Mutating a minibinder against a bacterial helix-turn-helix domain protein

Target sequence: MHIDKNFIGKKIKQARKKIKLSQAELAEKVDLSDKHIGRIEAGKYLPNFLNFVKIMEVLNIDFSDFGLNIHKVNDESRKELLELIYSANDKEINLYLKLIKTLKENI

Starting binder sequence: MSLSERARSALRRMAFFFGGRVSEAARRRVERLLEEAEGADEEQMNEIFMELFEIFLEVLSSQ

Folding the sequences together gives this model.
């Protein structure tokens, strides 16, 4: 594997400190031990993906926090729309699509 | 949403960040991985994540 555990651990630690959570508080929120969080942050090993998702959610970070900028122009509206699309259930996404198509036809 | 549904959504967001920043070959690899993710179990999702993250690190290092 070419994944840099130190890079991941440092970003997690920075994000945790930014919102002023202790390692114990983060561990409780994601159902891991304090020691496990400490080792992840020290780059000892990478969290598995489901735990990584939980950690990102608690810390309110996403892949853009690793240096990718997904919204270069008019970022706020496009970012909000993407969040709606990705969080939508089947009923919501079908409704959004219908509404957007209707609006486009009348422009 | 269940954790599994949130995890698949996270994989799609991760792949979206690649956009037009990768080679055509890498883009096709990402598309295949997303197709695999639709029916993936937890172990398969971890494998897909590792492959996508490797591509992500390559994009970062090429900037």
């Amino acid at each position: 594997m070419h994944i840099d555990k130190n890079f991941i651990g440092k970003k997690i630690k920075q994000a945790r400190k930014k919102i002023k959570l202790s390692q114990a508080e983060l561990a409780e929120k994601v159902d891991l031990s304090d020691k496990h969080i400490g080792r992840i942050e020290a780059g000892k090993y990478l969290p598995n993906f489901l735990n990584f998702v939980k950690i990102m959610e608690v810390l309110n970070i996403d892949f853009s926090d690793f240096g990718l900028n997904i919204h270069k122009v008019n970022d706020e509206s496009r970012k909000e729309l993407l969040e709606l699309i990705y969080s939508a259930n089947d009923k919501e996404i079908n409704l959004y699509l219908k509404l957007i198509k209707t609006l486009k036809e009348n422009i | 949403m269940s954790l599994s549904e949130r995890a698949r959504s996270a994989l799609r967001r991760m792949a979206f960040f690649f956009g037009g920043r990768v080679s055509e070959a890498a883009r096709r690899r990402v598309e295949r991985l997303l197709e695999e993710a639709e029916g993936a179990d937890e172990e398969q999702m971890n494998e897909i994540f590792m492959e996508l993250f490797e591509i992500f690190l390559e994009v970062l290092s090429s900037q």

The site on this helix-turn-helix protein is a hydrophobic surface around target Phe49, Phe52, Val53 and Phe63, bordered by acidic Glu57 and Asp62 and a loop that includes Gly67 to Lys72. The 63-residue binder meets it with helices 1 and 3. Every structure and outcome here is computed, and none is measured. Each step mutates the incumbent, the best design so far.

1. In the binder, Arg6 forms a salt bridge with target Glu57, Ala7 touches target Phe49, Phe49 meets target Phe49 and Phe52, and Phe53 rests on target Ile3 and Ile8. Would Arg6Tyr, Ala7Leu, Phe49Val and Phe53Tyr be expected to mature affinity? Prediction: No, they erode it. The variant has no reliable placement on the target. Losing both a charge pair and an aromatic ring may be responsible, but the four effects cannot be separated.

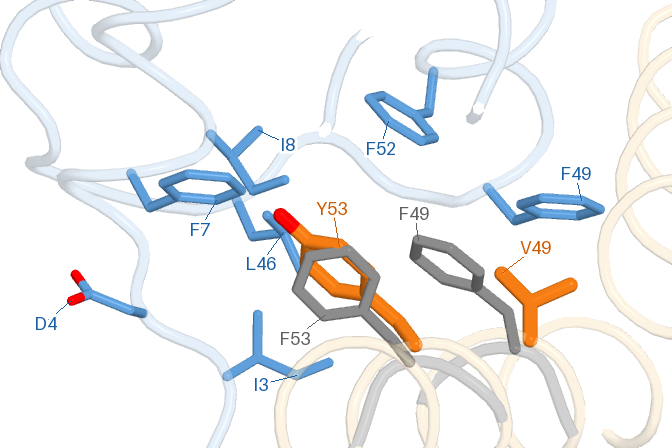
Phe53Tyr and Phe49Val near target Ile3, Ile8, Phe49 and Phe52, with old side chains gray, new ones orange and target residues blue. Throughout, dashed lines are the polar contacts of just the one model drawn; the text follows the consensus of the predictions, so the two can differ.

2. Binder Ala7 and Leu11 lie against target Phe49, while binder Asn46 hydrogen-bonds to that residue's backbone and touches target Asn48. How does a variant with Ala7Ile, Leu11Met and Asn46Leu compare with the incumbent? Prediction: It falls short. Its contacts are uncertain, but a leucine side chain cannot make the hydrogen bond, and isoleucine may crowd the space that alanine fits.

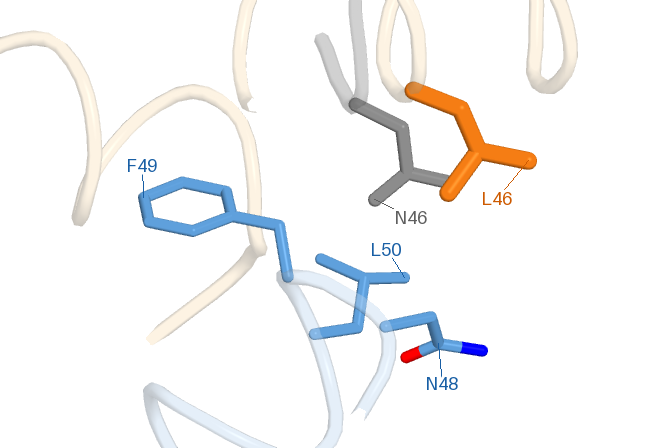
Asn46Leu beside target Asn48, Phe49 and Leu50.

3. Binder Arg13 pairs with target Asp62 and touches target Tyr86. Binder Arg21 grazes the target loop, and binder Met45 grazes target Phe49 and Leu50. Would Arg13Met, Arg21Gln and Met45Trp be worth keeping? Prediction: No, binding declines. No dependable complex emerges. Removing the partner of target Asp62 is one plausible cause, and the bulk of tryptophan is another.

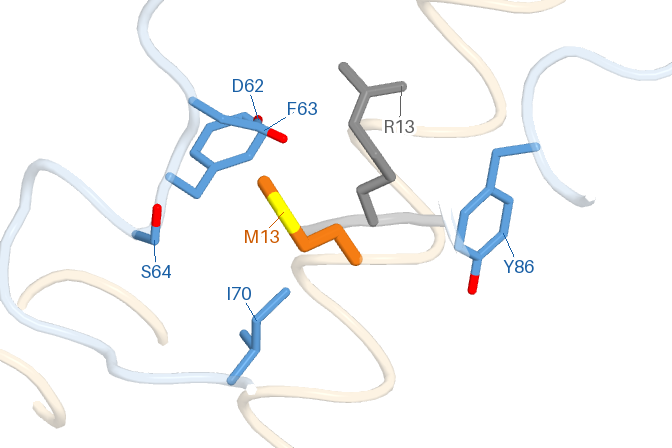
Arg13Met with target Asp62, Phe63 and Tyr86.

4. Binder Ala10 only just reaches target Phe49, Val53 and Phe63, and binder Phe53 sits on target Ile3 and Ile8. Is Ala10Tyr with Phe53Trp an upgrade? Prediction: Yes, an upgrade, and both mutations enter the incumbent. Tyr10 packs against target Val53, Met56, Glu57 and Phe63, while Trp53 keeps both isoleucine contacts. Binder Phe49 gains target Phe63, and binder Phe17 loses target Ile70. The tyrosine probably fills space that alanine leaves empty, though the tryptophan may contribute too.

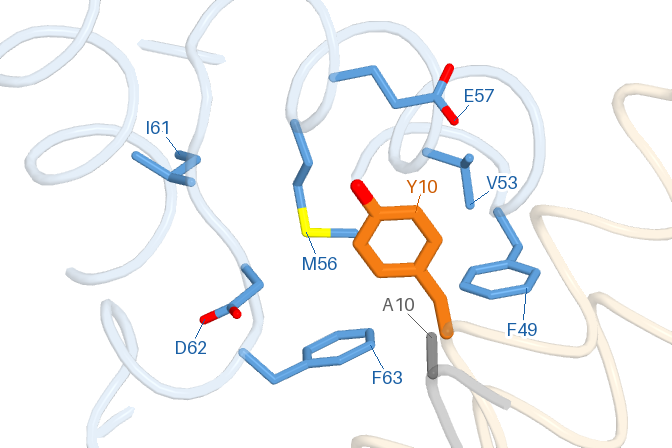
Ala10Tyr among target Val53, Met56, Glu57 and Phe63.

5. Binder Phe17 leans on target Leu68, and binder Leu57 on target Ile3. Do Phe17Gly and Leu57Ile leave modelled binding better or worse? Prediction: Better, and both are carried forward. Gly17 merely brushes target Leu68 and Ile70, and Ile57 makes no lasting contact in this model. The contacts do not explain the gain.

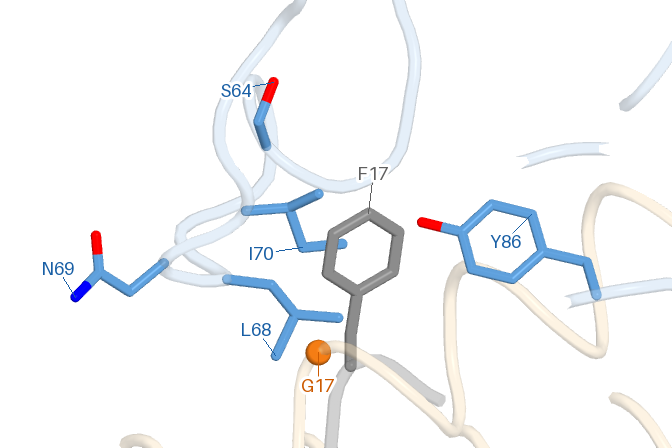
Phe17Gly near target Ser64, Leu68 and Ile70.

6. Binder Asn46 touches target Phe49 and bonds to its backbone, and binder Phe56 meets target Phe66 and Leu68. Binder Met50 and Ser62 have no stable partner in the incumbent. What is the verdict on Asn46Ser, Met50Ile, Phe56Tyr and Ser62Ala: tighter, looser or the same? Prediction: Tighter, and all four stay. Ser46 preserves the backbone bond, Ile50 reaches target Ile3, and Tyr56 lies along target Leu68, Asn69 and Ile70. Binder Tyr10 gains target Phe49, binder Trp53 gains target Phe52, and the Arg13 salt bridge is regained, although some packing elsewhere is lost. A closer fit along helix 3 is a likely reason, with no single mutation isolated.

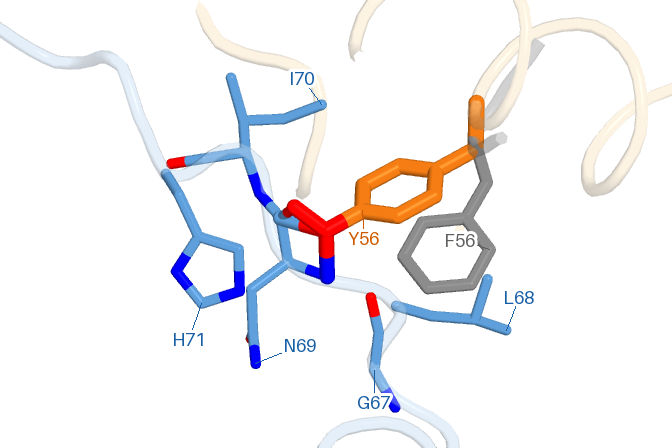
Phe56Tyr alongside target Gly67 to His71.

7. Binder Tyr10 now contacts target Phe49, Val53, Met56, Glu57 and Phe63, and binder Phe49 meets target Phe49 and Phe52. Binder Tyr56 lines the target loop, which binder Leu60 skims. Would Tyr10Asn, Phe49Val, Tyr56Gln and Leu60Ser mature predicted affinity? Prediction: No, they erode it severely. The binder cannot be placed with confidence. Replacing three aromatic rings with smaller or more polar groups probably strips away much of the hydrophobic interface.

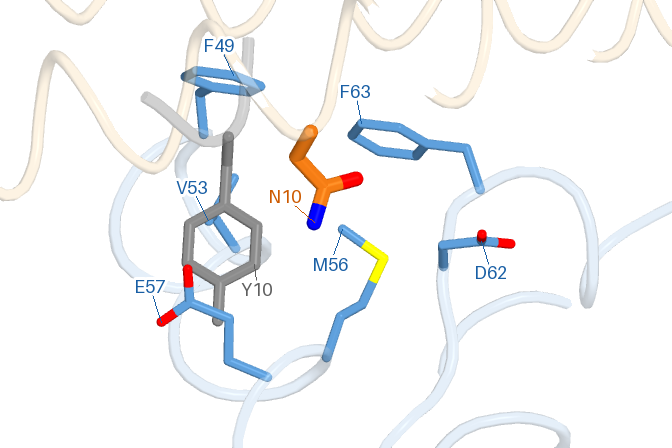
Tyr10Asn with target Phe49, Val53, Met56 and Phe63.

8. Binder Glu42 hydrogen-bonds to target Asn48 and touches target Leu50, while binder Tyr56 covers target Leu68 to Ile70. How does Glu42Lys with Tyr56Phe compare with the incumbent? Prediction: It falls far short. The bound arrangement is unclear. Lysine reverses the charge and cannot accept a hydrogen bond as glutamate does, and phenylalanine lacks the hydroxyl that may suit the loop, so either could matter.

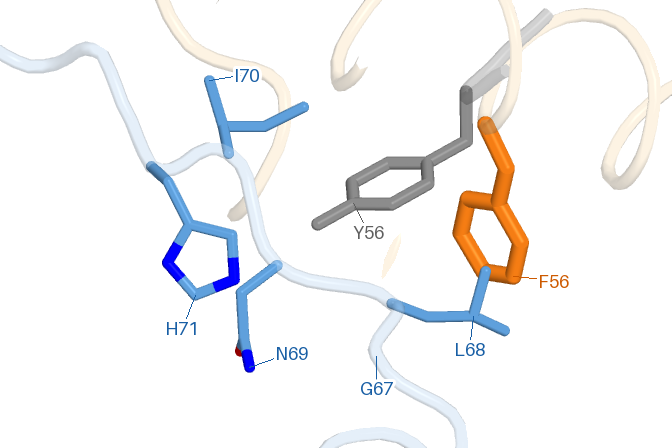
Tyr56Phe beside target Leu68, Asn69 and Ile70.

9. Binder Arg6 and Arg13 form salt bridges with target Glu57 and Asp62, respectively, and binder Leu11 and Met45 touch target Phe49 and Leu50. Would Arg6Asp, Leu11Ile, Arg13His and Met45Lys be worth adopting? Prediction: No, binding declines sharply. There is no trustworthy model of the new contacts. Charge is a likely factor, since both arginines disappear and Asp6 would face an acidic target residue.

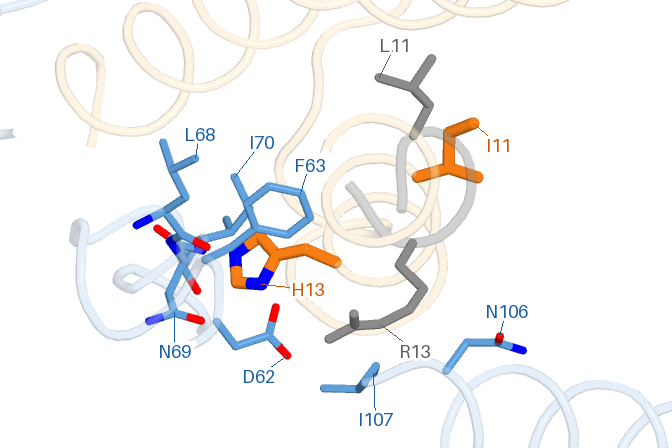
Arg13His and Leu11Ile, shown with target Asp62, Phe63, Leu68 and Ile70.

10. Binder Phe49 nestles against target Phe49 and Phe52, binder Leu60 skims target Gly67 and Asn69, and binder Phe18 has no regular contact. Are Phe18Asn, Phe49Met and Leu60Met an upgrade? Prediction: No, a large downgrade. The variant finds no convincing pose. Flexible methionine may be a poor substitute within an aromatic cluster, and losing Phe18 could also disturb the binder's own fold.

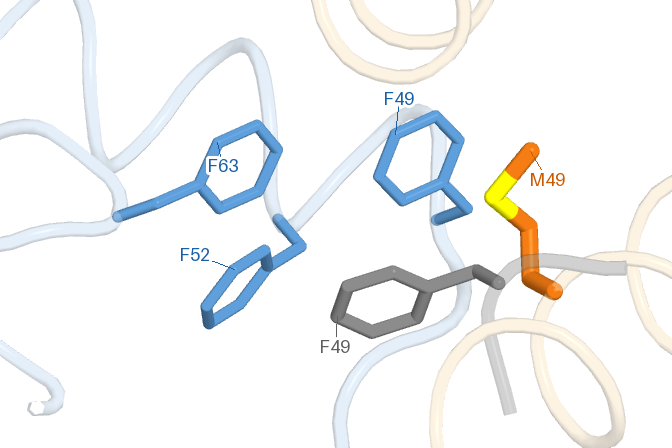
Phe49Met facing target Phe49, Phe52 and Phe63.

11. Binder Leu11 rests on target Phe49, and binder Arg21, in a loop, has no settled partner. Do Leu11Met and Arg21Glu make computed binding better or worse? Prediction: Much worse. Met11 still touches target Phe49, which gains binder Met45 but loses binder Tyr10, and Glu21 stays unengaged. These small shifts hardly explain so large a drop. Added negative charge may be unfavorable near a site with acidic edges.

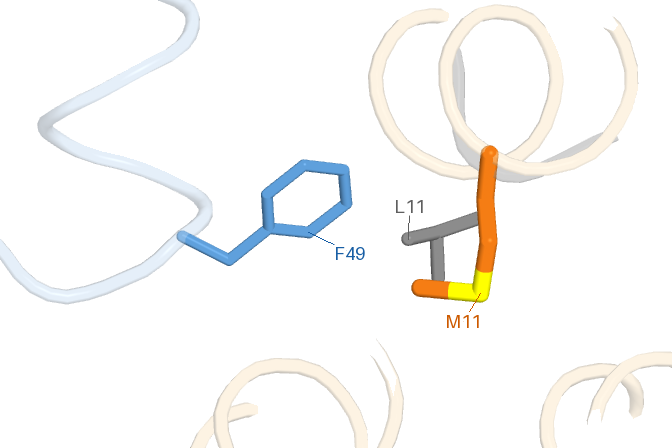
Leu11Met next to target Phe49.

12. Binder Glu42 bonds to target Asn48 and lies against target Leu50, while binder Leu60 lightly touches the target loop. Is binding with Glu42Leu and Leu60Thr expected to be tighter, looser or the same? Prediction: Far looser. Leu42 keeps the packing but loses the hydrogen bond, and Thr60 has no consistent contact. This suggests that position 42 needs its polar group, although threonine may also weaken the end of helix 3.

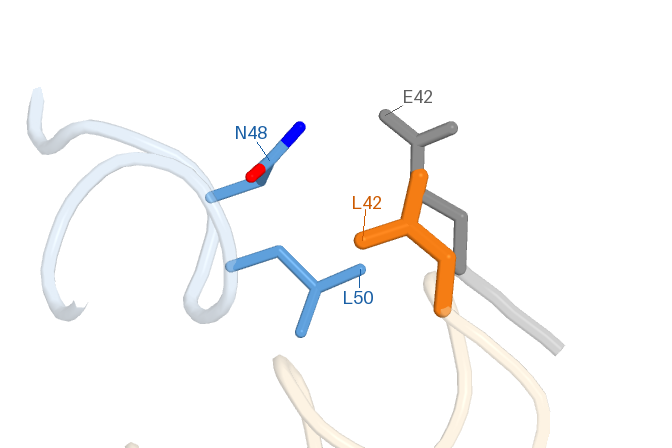
Glu42Leu beside target Asn48 and Leu50.

13. Binder Tyr10 covers the patch around target Val53, Met56 and Phe63, and shares target Phe49 with binder Leu11. Would Tyr10His and Leu11Trp count as affinity-maturing in the model? Prediction: No, affinity erodes greatly. The new contacts cannot be assigned reliably. Histidine is smaller and more polar than tyrosine and may cover the patch poorly, while tryptophan may be too large for its place.

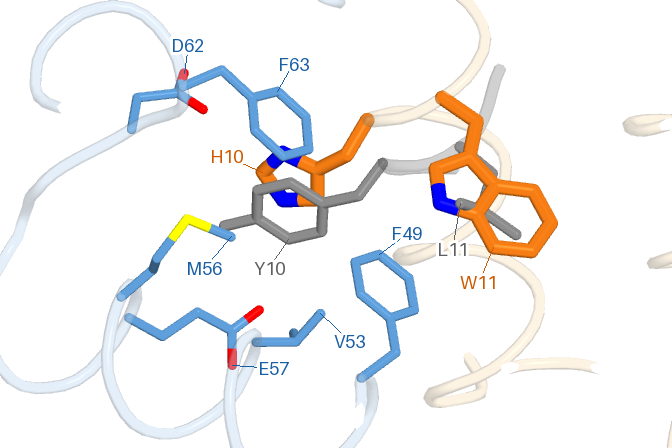
Tyr10His and Leu11Trp near target Phe49, Val53, Met56 and Phe63.

14. Binder Tyr10 also lies against target Glu57, whereas the binder's terminal Gln63 holds no contact. How does Tyr10Glu with Gln63Arg measure up to the incumbent? Prediction: It falls far below it. Glu10 only grazes target Phe49, Val53 and Phe63, and Arg63 finds no partner. Binder Trp53 gains target Phe63, but binder Arg13 loses its salt bridge. A carboxylate probably suits neither the hydrophobic patch nor its acidic rim.

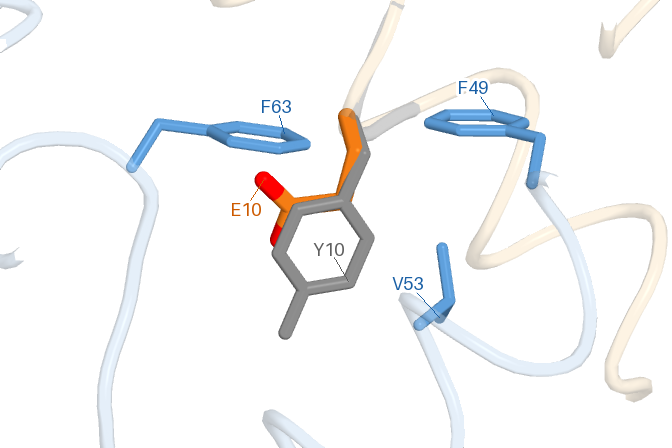
Tyr10Glu with target Phe49, Val53 and Phe63.

15. Binder Arg6 pairs with target Glu57, and binder Arg13 with target Asp62. Would Arg6Val and Arg13Ala be worth keeping? Prediction: No, binding declines steeply. Val6 still touches target Glu57, and Ala13 brushes target Ile70, His71 and Val73. Both salt bridges vanish, as does the hydrogen bond from binder Glu42. A new bond between binder Tyr10 and target Glu57 apparently cannot compensate, which suggests that at least one arginine is important.

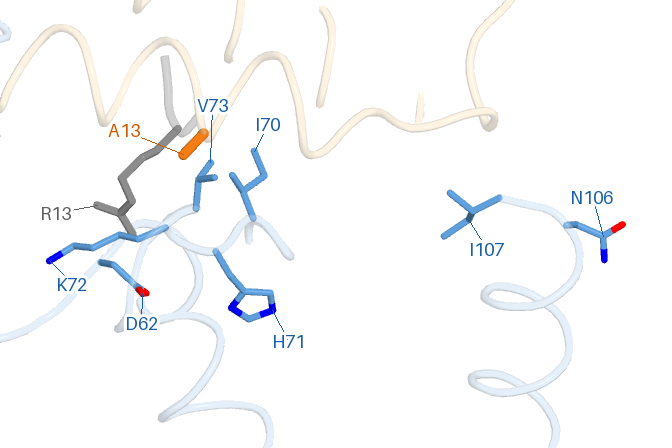
Arg13Ala near target Asp62, Ile70, His71 and Val73.

16. Binder Tyr10 spans the central hydrophobic patch, and binder Tyr56 follows target Leu68, Asn69 and Ile70. Is Tyr10Ala with Tyr56Phe an upgrade? Prediction: No, a downgrade. Ala10 retains only target Phe49 and Phe63, and Phe56 only target Leu68, so reduced packing is the likely cost. The loss is milder than in step 8, which shares Tyr56Phe, hinting that Glu42Lys does much of the harm there.

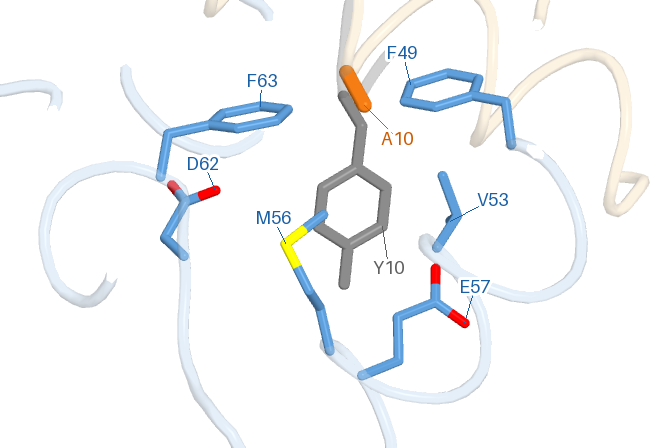
Tyr10Ala among target Phe49, Val53, Met56 and Phe63.

17. Binder Met14 touches target Phe63, while binder loop residues Gly19 and Ser23 have no persistent contact. Do Met14Leu, Gly19Ile and Ser23Asp leave predicted binding better or worse? Prediction: Better, and all three join the incumbent. Leu14 reaches both target Phe63 and Leu68, while Ile19 and Asp23 remain unengaged. Binder Arg21 gains a hydrogen bond to the backbone of target Asn69, though binder Leu3 loses target Val53 and binder Tyr56 loses target Ile70. Leucine may fit more snugly, or the loop mutations may help position Arg21.

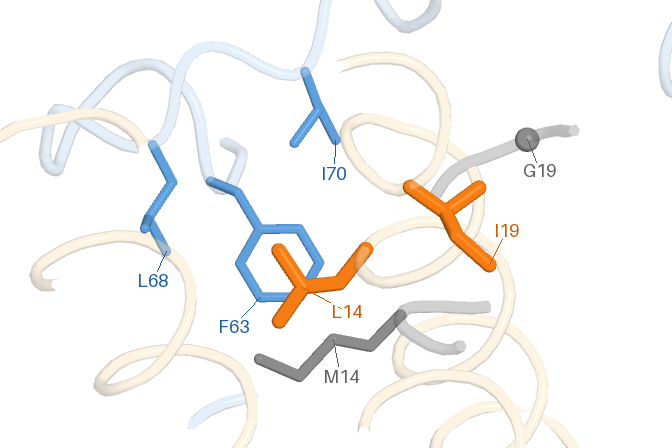
Met14Leu and Gly19Ile with target Phe63, Leu68 and Ile70.

18. Binder Ala25 and Glu35 sit in helix 2, and neither engages the target. What is the verdict on Ala25Glu and Glu35Arg: tighter, looser or the same? Prediction: About the same, so the incumbent stands. Glu25 remains free and Arg35 just reaches target Tyr86. Binder Ile19 and Leu34 also pick up that tyrosine, and binder Phe16 meets target Glu83. These peripheral contacts seem to add little.

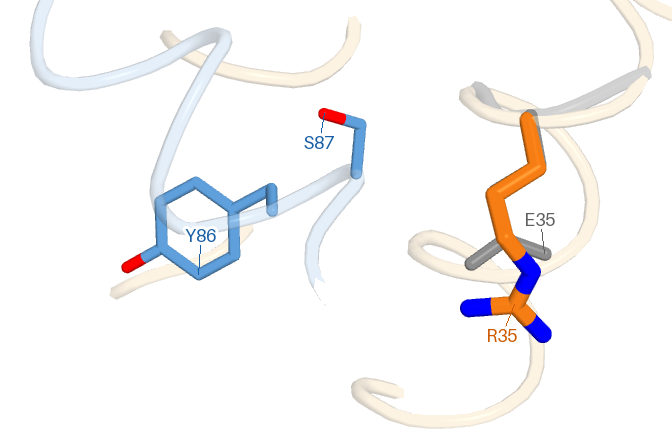
Glu35Arg near target Tyr86 and Ser87.

The best design is the incumbent from step 17, which combines the mutations of steps 4, 5, 6 and 17. It is predicted to bind far better than the starting binder, and its interface is modelled with confidence.

Final binder sequence: MSLSERARSYLRRLAFGFIGRVDEAARRRVERLLEEAEGADEEQMSEIFIELWEIYIEVLSAQ

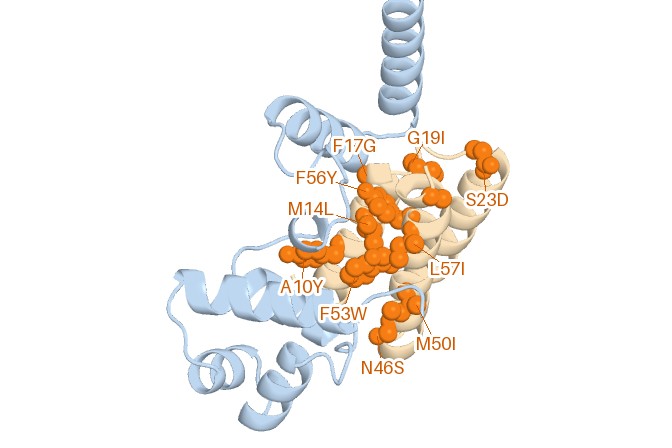
The whole final complex, with the target pale blue, the binder pale orange and side chains that differ from the start as orange spheres.

The predictions favor a binder with an aromatic center: Tyr10 across target Phe49, Val53, Met56 and Phe63, binder Phe49 among the target's phenylalanines, and binder Trp53 against target Ile3, Ile8, Phe52, Phe66 and Leu68. Aliphatic side chains surround this center, including binder Leu11, Leu14 and Ile50. At the edges they favor matched polar groups. Binder Arg6 and Arg13 pair with target Glu57 and Asp62, binder Glu42 bonds to target Asn48, and binder Ser46 bonds to the backbone of target Phe49. In the final model, binder Tyr56 and Arg21 also hydrogen-bond to the backbone of the target loop.

Because the mutations come in groups, the preference at any one position is an inference. With that limit, the predictions argue against a smaller or acidic residue at binder position 10, a nonaromatic one at 49, lysine or leucine at 42, and removal of the arginines that face the target's acidic rim.